The target is an Hcp1 family protein from Edwardsiella, associated with the type VI secretion system. The site combines a strand running from Ala106 to Ala115, the loop that follows it, and a helix from Ala66 to Gln76.

Target sequence: MAFDTYIKLDKVDGESTDAKHKKWIEVLGFAWGAGNECSMESGTQGLNTGKATMSVFRITKWMDCASVKLASAAVQGQNFPSLEVEICTQAGDKFAFCIYKFTNVAISSYDCSGASGGSDRPQETIDFAYKEVTWEYIPQDQSGKAGSKIGPEGWSLITNQKK

Starting sequence of the 83-residue minibinder: GRRIEFRIINAEKLSKEEIDRKVKEFEDAADEIEVIQDGGRSEIIFRFRRSSLGDPEEAERLIARIMLLLAGDEESRERVLRQ

Co-folded model of the target and the binder:
């Protein structure tokens, strides 16, 4: 199943012409994950579960009209109120079946690679750091339409608690 | 801190003169410039930290100029120049 992924960052326009994502930034891929550090501390009798860890939200994308602003924001340490991520079906009724919403966002890493004199667009990898995240999933029903959503669930990296 | 990297890849070795031309504009602004020549191929890598680029408008202009070095295709160049 093929998917289209769009992101929206406050006041940073991309090139999407999708009816529901006009001027969103189109991305090629993303990675995100969560974990919990487990340790055996001196003086304890067992495994300690520690603070939850959540990865940066990483994307890959082609160079587009948002690229200068994104790189500049990374260099300058600009903060954004929110980053929205929608992963959409391509078949059936087009709808976002997976949604991430991040708050208090900054770009912690920006990498761009390009071939001098090449025909390929430069490719960028961007890491977004954030203070809070929520996520939700919307299954496709048997008619190809959006079913009942699951979530949202969330986590705060400020309080180390469920949101 | 934050780390920003621009990697320019060339399918052939570059002469010292070509390398010098590509890096000269940025050598005072970049925190590190790495040149790798291996196997008939070369890469120029510009690395920046947040505090090294001055005011926001200067940073945007410098970044746009680096992106023009990476953008070999007409569409990418037009996208950068519209900034």
């Amino acid at each position: 199943m093929a998917f289209d992924t769009y992101i929206k960052l406050d006041k940073v326009d991309g090139e999407s012409t999708d009816a529901k994502h006009k001027k969103w930034i189109e991305v090629l891929g993303f990675a995100w994950g969560a974990g919990n550090e487990c340790s055996m501390e001196s003086g304890t009798q067992g495994l300690n579960t520690g603070k939850a860890t959540m990865s940066v939200f990483r994307i890959t994308k082609w160079m587009d009209c948002a690229s200068v602003k994104l790189a500049s924001a990374a260099v300058q340490g600009q903060n954004f109120p929110s980053l929205e991520v929608e992963i959409c079906t391509q078949a059936g009724d087009k709808f976002a079946f997976c949604i991430y919403k991040f708050t208090n966002v900054a770009i912690s890493s920006y990498d761009c690679s390009g071939a001098s004199g090449g025909s390929d667009r430069p490719q960028e990898t961007i890491d977004f750091a954030y203070k809070e995240v929520t996520w939700e999933y919307i299954p496709q029903d048997q008619s190809g339409k959006a079913g009942s959503k699951i979530g949202p669930e969330g986590w705060s990296l400020i309080t180390n608690q469920k949101k | 801190g934050r780390r920003i990297e621009f990697r320019i890849i060339n399918a052939e070795k570059l002469s010292k003169e070509e390398i010098d031309r590509k890096v000269k504009e940025f050598e005072d602004a970049a925190d590190e410039i790495e040149v790798i020549q291996d196997g008939g191929r070369s890469e120029i890598i510009f690395r920046f930290r947040r505090s090294s680029l001055g005011d926001p408008e200067e940073a945007e202009r410098l970044i746009a100029r680096i992106m023009l070095l990476l953008a070999g295709d007409e569409e990418s160049r037009e996208r950068v120049l519209r900034q």

The binder's first strand pairs with the target strand through backbone hydrogen bonds, while its second helix lies against the target helix. All structures and binding outcomes here are computed, not measured. Each design is made from, and compared with, the best one so far, called the baseline.

## Design 1: I4V and E60S

With I4V and E60S, the design comes out ahead in the prediction. Val4, in the binder's first strand, keeps isoleucine's contacts with target Ala74, Val75 and Tyr110. In the second helix, Glu60 rests against target Ser72, whereas Ser60 hydrogen-bonds to it. A small polar partner may suit that hydroxyl, although neither replacement is tested alone. Both enter the baseline.

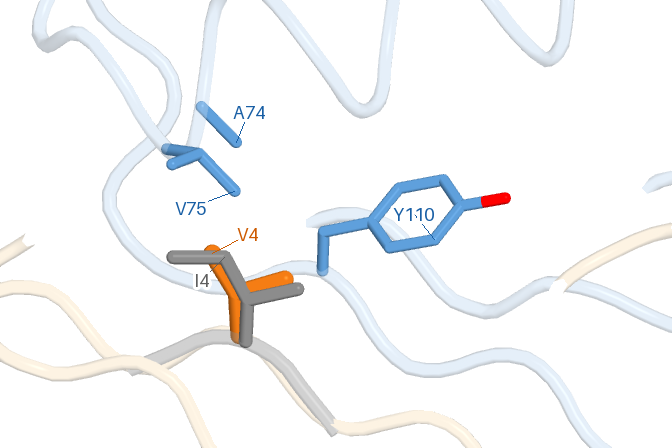
I4V beside target Ala74, Val75 and Tyr110, with the old side chain gray, the new one orange and target residues blue. Dashes in these pictures mark polar contacts in a single prediction; the description keeps to bonds found in a majority of the models.

## Design 2: E5Q, F6Y and I63K

The combination of E5Q, F6Y and I63K is predicted to be severely damaging. No reliable complex emerges, so only the old contacts offer clues. Binder Ile63 sits against target Val68, Ala71, Ser72 and Val75, a mostly nonpolar patch where burying lysine's charge would be costly. The two strand replacements may also contribute. The baseline stands.

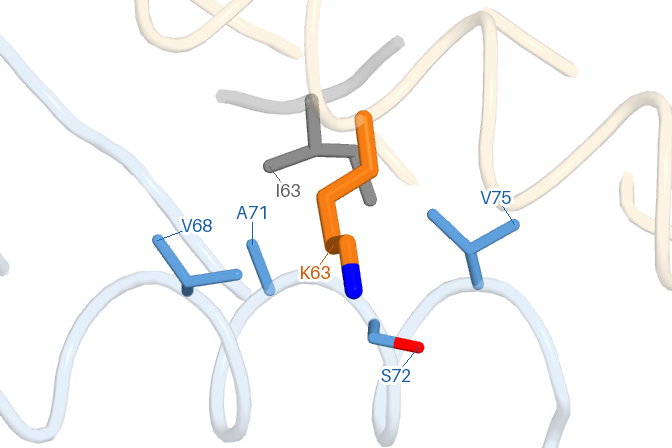
I63K with target Val68, Ala71, Ser72 and Val75.

## Design 3: I8L and A64R

I8L and A64R together give a better predicted binder. The original residues hardly reach the target, but Leu8 on the strand now packs against target Ser116, and Arg64 on the second helix against target Val68. Added contact at both places may explain the gain, and the pair is carried forward.

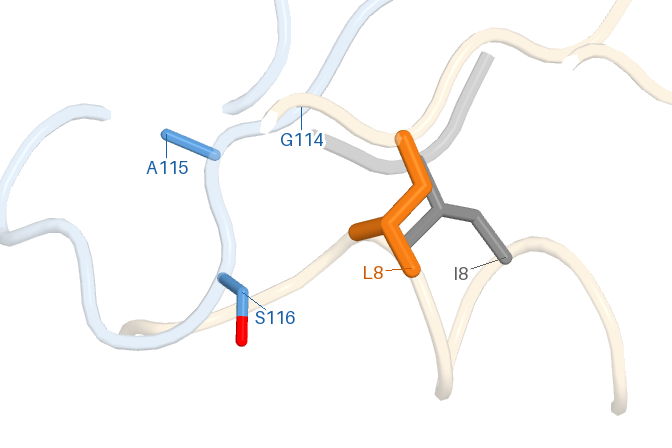
I8L near target Gly114, Ala115 and Ser116.

## Design 4: R3N, R64I and L70M

R3N, R64I and L70M leave the design behind in the prediction. Binder Asn3 keeps the backbone pairing with target Tyr110 and bonds to Ser109, but loses the pairing with Ser108. Ile64 still meets target Val68. Late in the binder's second helix, Met70 retains target Cys112 and Ser113 but gives up Gly114. These small losses along the target strand may add up, and none of the replacements is kept.

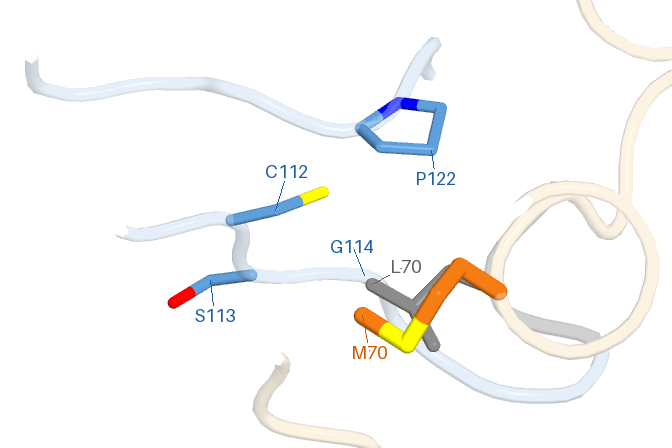
L70M with target Cys112, Ser113, Gly114 and Pro122.

## Design 5: I9P, K22Y and G72S

Introducing I9P, K22Y and G72S is computed to be strongly unfavorable. Binder Ile9 makes backbone hydrogen bonds with target Gly114 and Ser116. Proline, which has no amide hydrogen, loses them and merely rests on Gly114 and Ala115, the likeliest cause of the decline. Binder Tyr22 finds no lasting contact, while Ser72 gains bonds to the target backbone at Ala115 and Gly118. The baseline is unchanged.

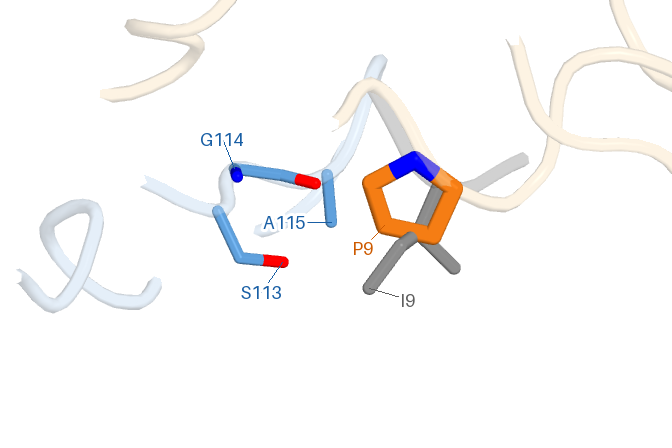
I9P alongside target Ser113, Gly114 and Ala115.

## Design 6: R7K, I63F, M67K and R79Y

The set R7K, I63F, M67K and R79Y is expected to hurt greatly, and it is discarded. The model finds no dependable binding arrangement. Binder Met67 normally nestles among target Met63, Ser67, Val68 and Tyr110, where lysine would probably be poorly solvated. Phe63 adds bulk nearby, and Tyr79 cannot reproduce Arg79's salt bridge to target Glu15. The individual costs cannot be separated.

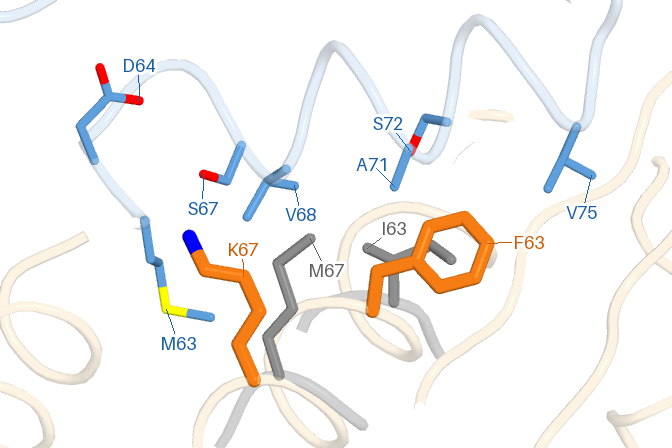
M67K and I63F facing target Met63, Ser67, Val68, Ala71 and Val75.

## Design 7: I9L, K13R and G72S

I9L, K13R and G72S are predicted to be advantageous as a group. Binder Leu9 preserves the backbone bonds to target Gly114 and Ser116 and adds packing on Gly114 and Ala115. Arg13 only grazes the target. In a binder loop, Ser72 turns glycine's faint contact into hydrogen bonds with the target backbone at Ala115 and Gly117. Its presence here suggests that G72S was not the main liability in design 5. All three join the baseline.

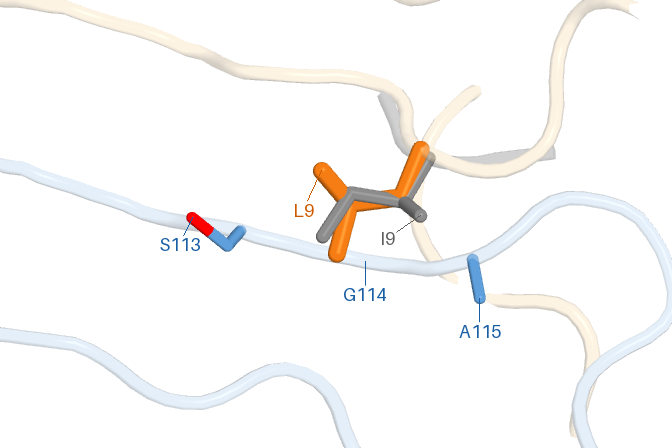
I9L against target Ser113, Gly114 and Ala115.

## Design 8: L14H, S72G and S76G

With L14H, S72G and S76G, the result is a much poorer predicted binder. Binder His14 gains a hydrogen bond to target Ser116, but Gly72 forfeits serine's bonds to Ala115 and Gly117. Gly76 loses a slight contact with the target and may also loosen the binder's third helix, since glycine forms helices poorly. The baseline remains.

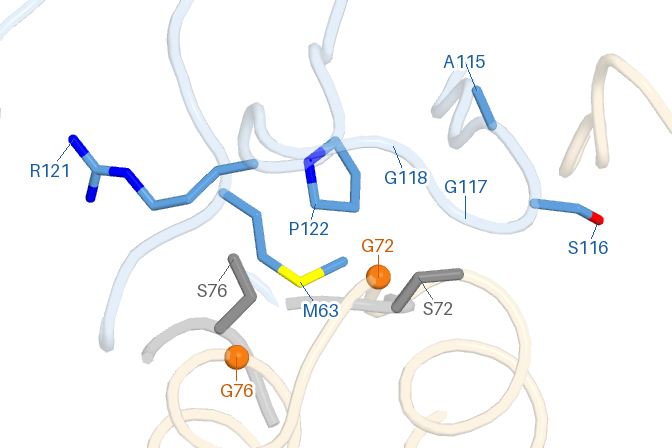
S72G and S76G near target Met63, Ala115, Gly117, Gly118, Arg121 and Pro122.

## Design 9: A71E and D73R

A71E and D73R put the design far behind in the prediction. Both lie in the loop after the binder's second helix. Glu71 largely loses alanine's packing on target Pro122, and Arg73 places a positive charge beside target Arg121, where aspartate offered a negative one. Repulsion and poorer fit are plausible causes, and neither replacement is retained.

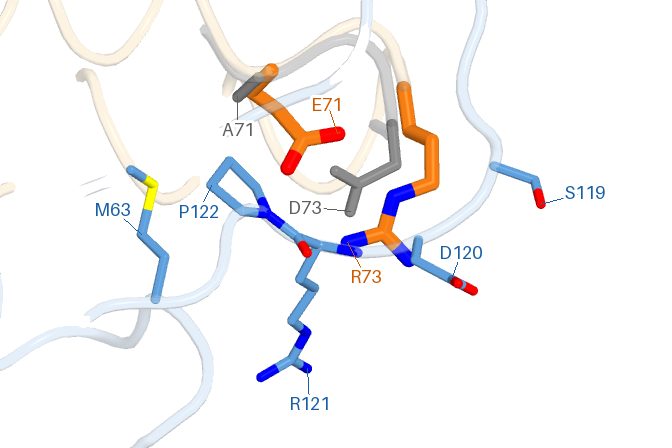
D73R and A71E by target Ser119, Asp120, Arg121 and Pro122.

## Design 10: L14S and S76A

The pair L14S and S76A is computed to be highly unfavorable and is dropped. Binder Ser14 loses leucine's marginal contact with target Ser116, while Ala76, like serine, just brushes target Met63, Arg121 and Pro122. Some packing elsewhere disappears, including that on Pro122, but the contacts do not account for so large an effect.

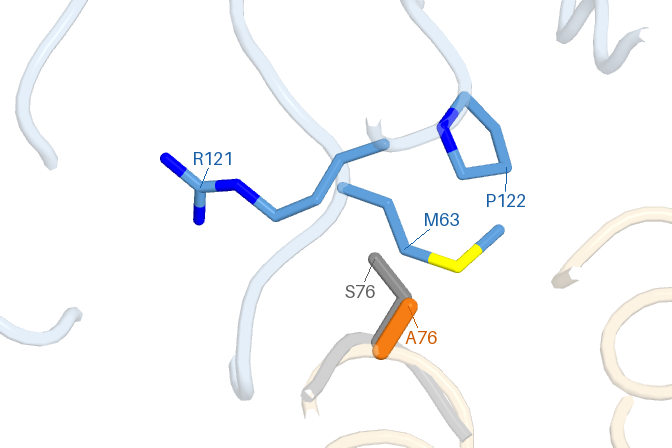
S76A near target Met63, Arg121 and Pro122.

## Design 11: R3H, G54E, D73N and S76M

R3H, G54E, D73N and S76M yield a poorer predicted binder. His3 maintains the strand pairing but lacks arginine's salt bridge to target Asp111 and hydrogen bond to Ser109. Binder Asn73 leaves target Arg121, and Glu54 remains peripheral. Met76 gains packing on target Arg121 and Pro122, apparently too little to offset the losses. The baseline holds.

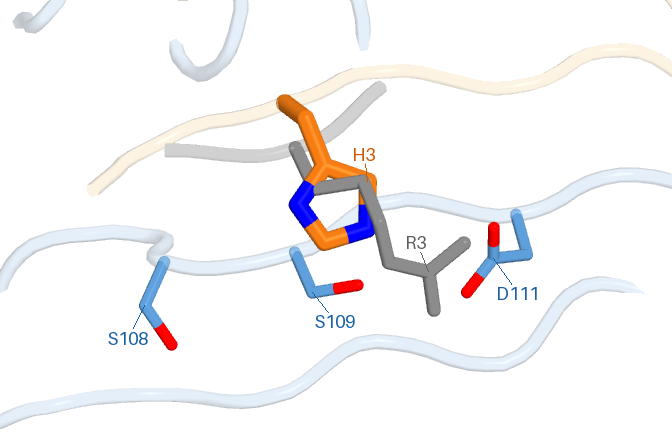
R3H with target Ser108, Ser109 and Asp111.

## Design 12: E5R, F6Y, F48H and A59L

With E5R, F6Y, F48H and A59L, the design comes out ahead in the prediction. On the binder's first strand, Arg5 converts a like-charge encounter with target Asp111 into a salt bridge. Tyr6 keeps target Tyr110 but loses Ala71 and Cys112; its presence suggests that F6Y alone does not explain design 2. His48, on the third strand, moves into contact with target Val75. Leu59, on the second helix, extends alanine's contact with target Gln76 to Ser72 and Val75. Better charge matching and fuller packing may both help, and this becomes the baseline.

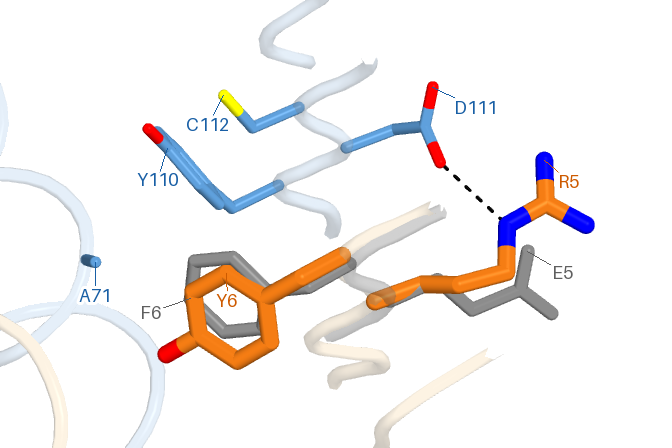
E5R and F6Y beside target Ala71, Tyr110, Asp111 and Cys112.

## Design 13: R2M and R5M

R2M and R5M are predicted to be tolerated, with essentially no change. Binder Met2 trades contacts with target Gly77, Ile107 and Ser108 for Ala74. Met5 keeps the backbone pairing and lies against target Asp111 without a salt bridge. That bridge therefore seems dispensable, unless Met2 compensates for it. The baseline keeps both arginines.

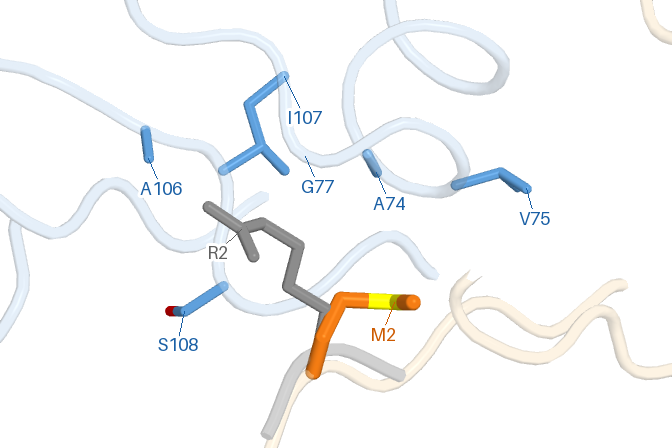
R2M among target Ala74, Gly77, Ile107 and Ser108.

## Design 14: L8V, R64V, L70S and S72L

Combining L8V, R64V, L70S and S72L is predicted to be very damaging. No credible complex is obtained. Binder Leu70 covers target Cys112, Ser113 and Gly114, which serine is probably too small to do, and Leu72 lacks the hydroxyl available to bond with target Ala115. The valines also shorten side chains that reach target Ser116 and Val68. All four are set aside.

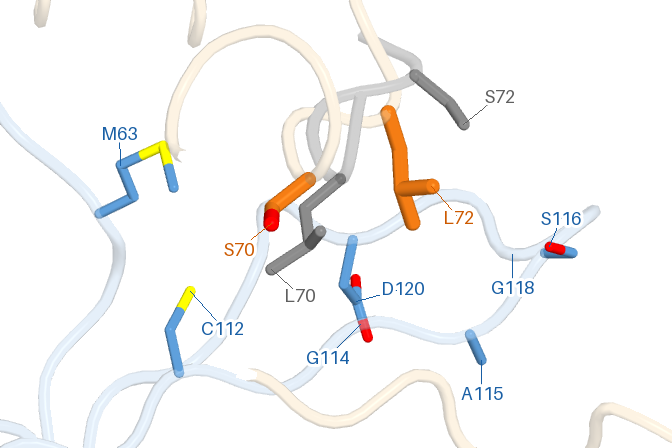
S72L and L70S near target Cys112, Gly114, Ala115 and Gly118.

## Design 15: L8R and R79K

L8R with R79K falls far behind in the prediction. Yet binder Arg8 still meets target Ser116, and Lys79, on the third helix, preserves the salt bridge to target Glu15. Binder Arg2 loses its hold on target Ile107 and Ser108, but the contacts leave the size of the decline unexplained. The baseline stays.

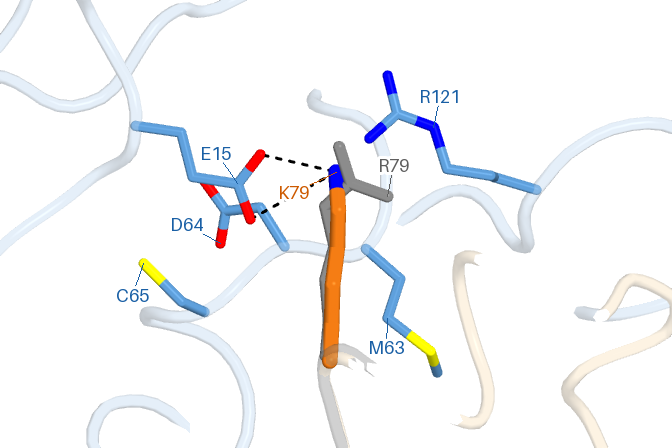
R79K with target Glu15, Asp64 and Arg121.

## Design 16: L9A, L70Q and S72L

L9A, L70Q and S72L are expected to hurt badly, and they are not adopted. The complex can no longer be modelled with confidence. In the baseline, these binder positions together cover target Cys112 through Ser116. Shrinking Leu9, making position 70 polar and removing the Ser72 hydroxyl could each weaken that one region.

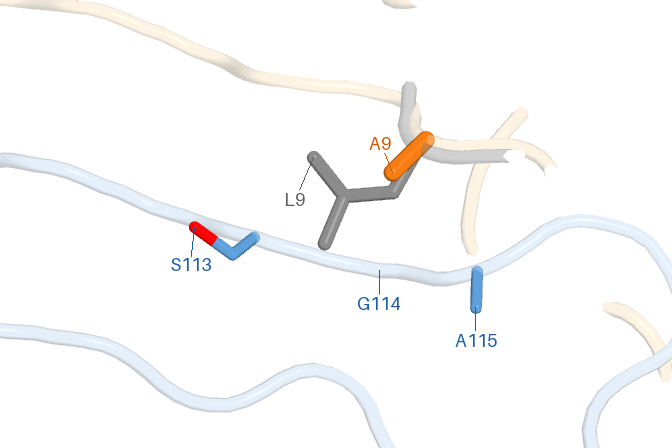
L9A next to target Ser113, Gly114 and Ala115.

## Design 17: V4H, L9I and M67Y

V4H, L9I and M67Y make a far poorer predicted binder. Its placement on the target is uncertain. Isoleucine served at position 9 in earlier baselines, so suspicion falls on the new rings. Binder Val4 and Met67 both pack against target Tyr110, where rigid, more polar side chains may not fit. The baseline is retained.

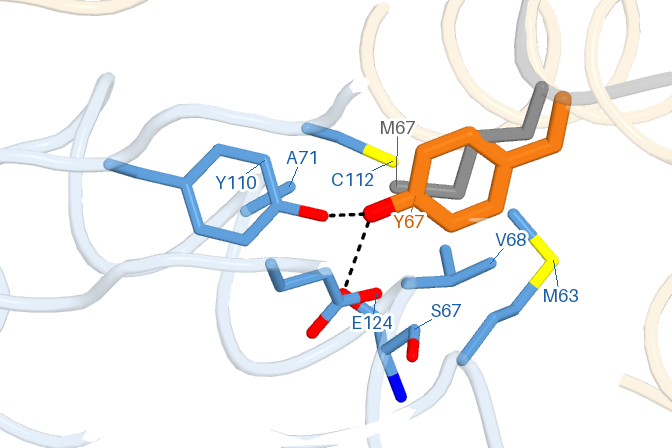
M67Y among target Met63, Ser67, Val68 and Tyr110.

## Design 18: R5H, R7L and M67P

The set R5H, R7L and M67P is computed to be deeply unfavorable, and it is rejected. No trustworthy complex results. The strand replacements remove both arginines that form salt bridges with target Asp111. Proline probably distorts the binder's second helix, besides removing methionine's reach toward target Met63 and Tyr110.

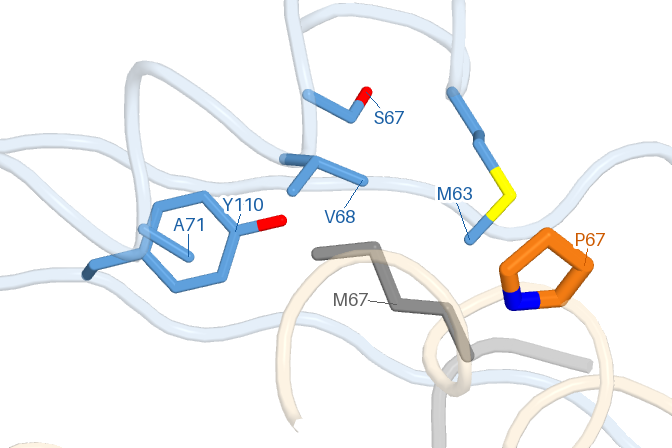
M67P, laid onto the earlier design's pose, with target Met63, Ser67, Val68 and Tyr110.

## The final design and its target

Design 12 is the best overall, a far better predicted binder than the start, with a confidently modelled interface. It carries I4V, E5R, F6Y, I8L, I9L, K13R, F48H, A59L, E60S, A64R and G72S.

Final sequence: GRRVRYRLLNAERLSKEEIDRKVKEFEDAADEIEVIQDGGRSEIIFRHRRSSLGDPEELSRLIRRIMLLLASDEESRERVLRQ

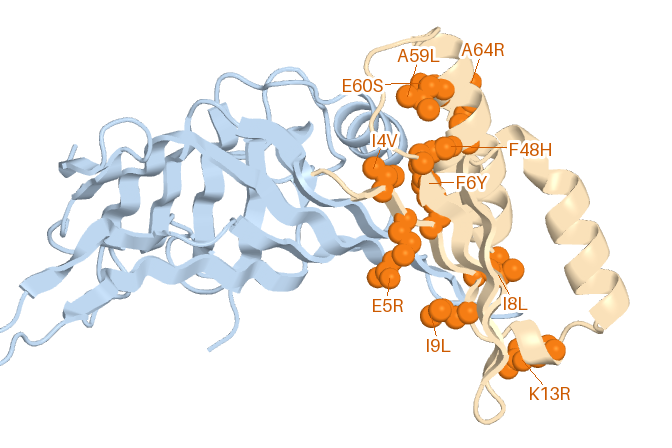
The whole final complex, with the target pale blue, the binder pale orange and side chains that differ from the start as orange spheres.

Because replacements were made in groups, the preferences at single positions are inferences. The predictions favor an unbroken binder strand, with positions 3, 5, 7 and 9 pairing along target Ser108 to Ser116, and leucines at 8 and 9. Arginine suits the neighborhood of target Asp111, although methionine appears acceptable at position 5.

Against the target helix and Tyr110, the predictions favor a nonpolar surface of binder Val4, Leu59, Ile63 and Met67, with Leu70 covering the strand nearby. At the target loop, they favor binder Ala71 against Pro122, Ser72 bonding to the backbone, and Asp73 beside Arg121. Binder Arg79 supplies a partner for target Glu15.

The predictions argue against proline in the paired strand or second helix, charges or rings at binder positions 63 and 67, polar residues at 70, and a positive charge at 73. Binder Leu14 and Ser76 are also best left alone, since every design that changes them falls behind in the prediction despite their slight contact with the target.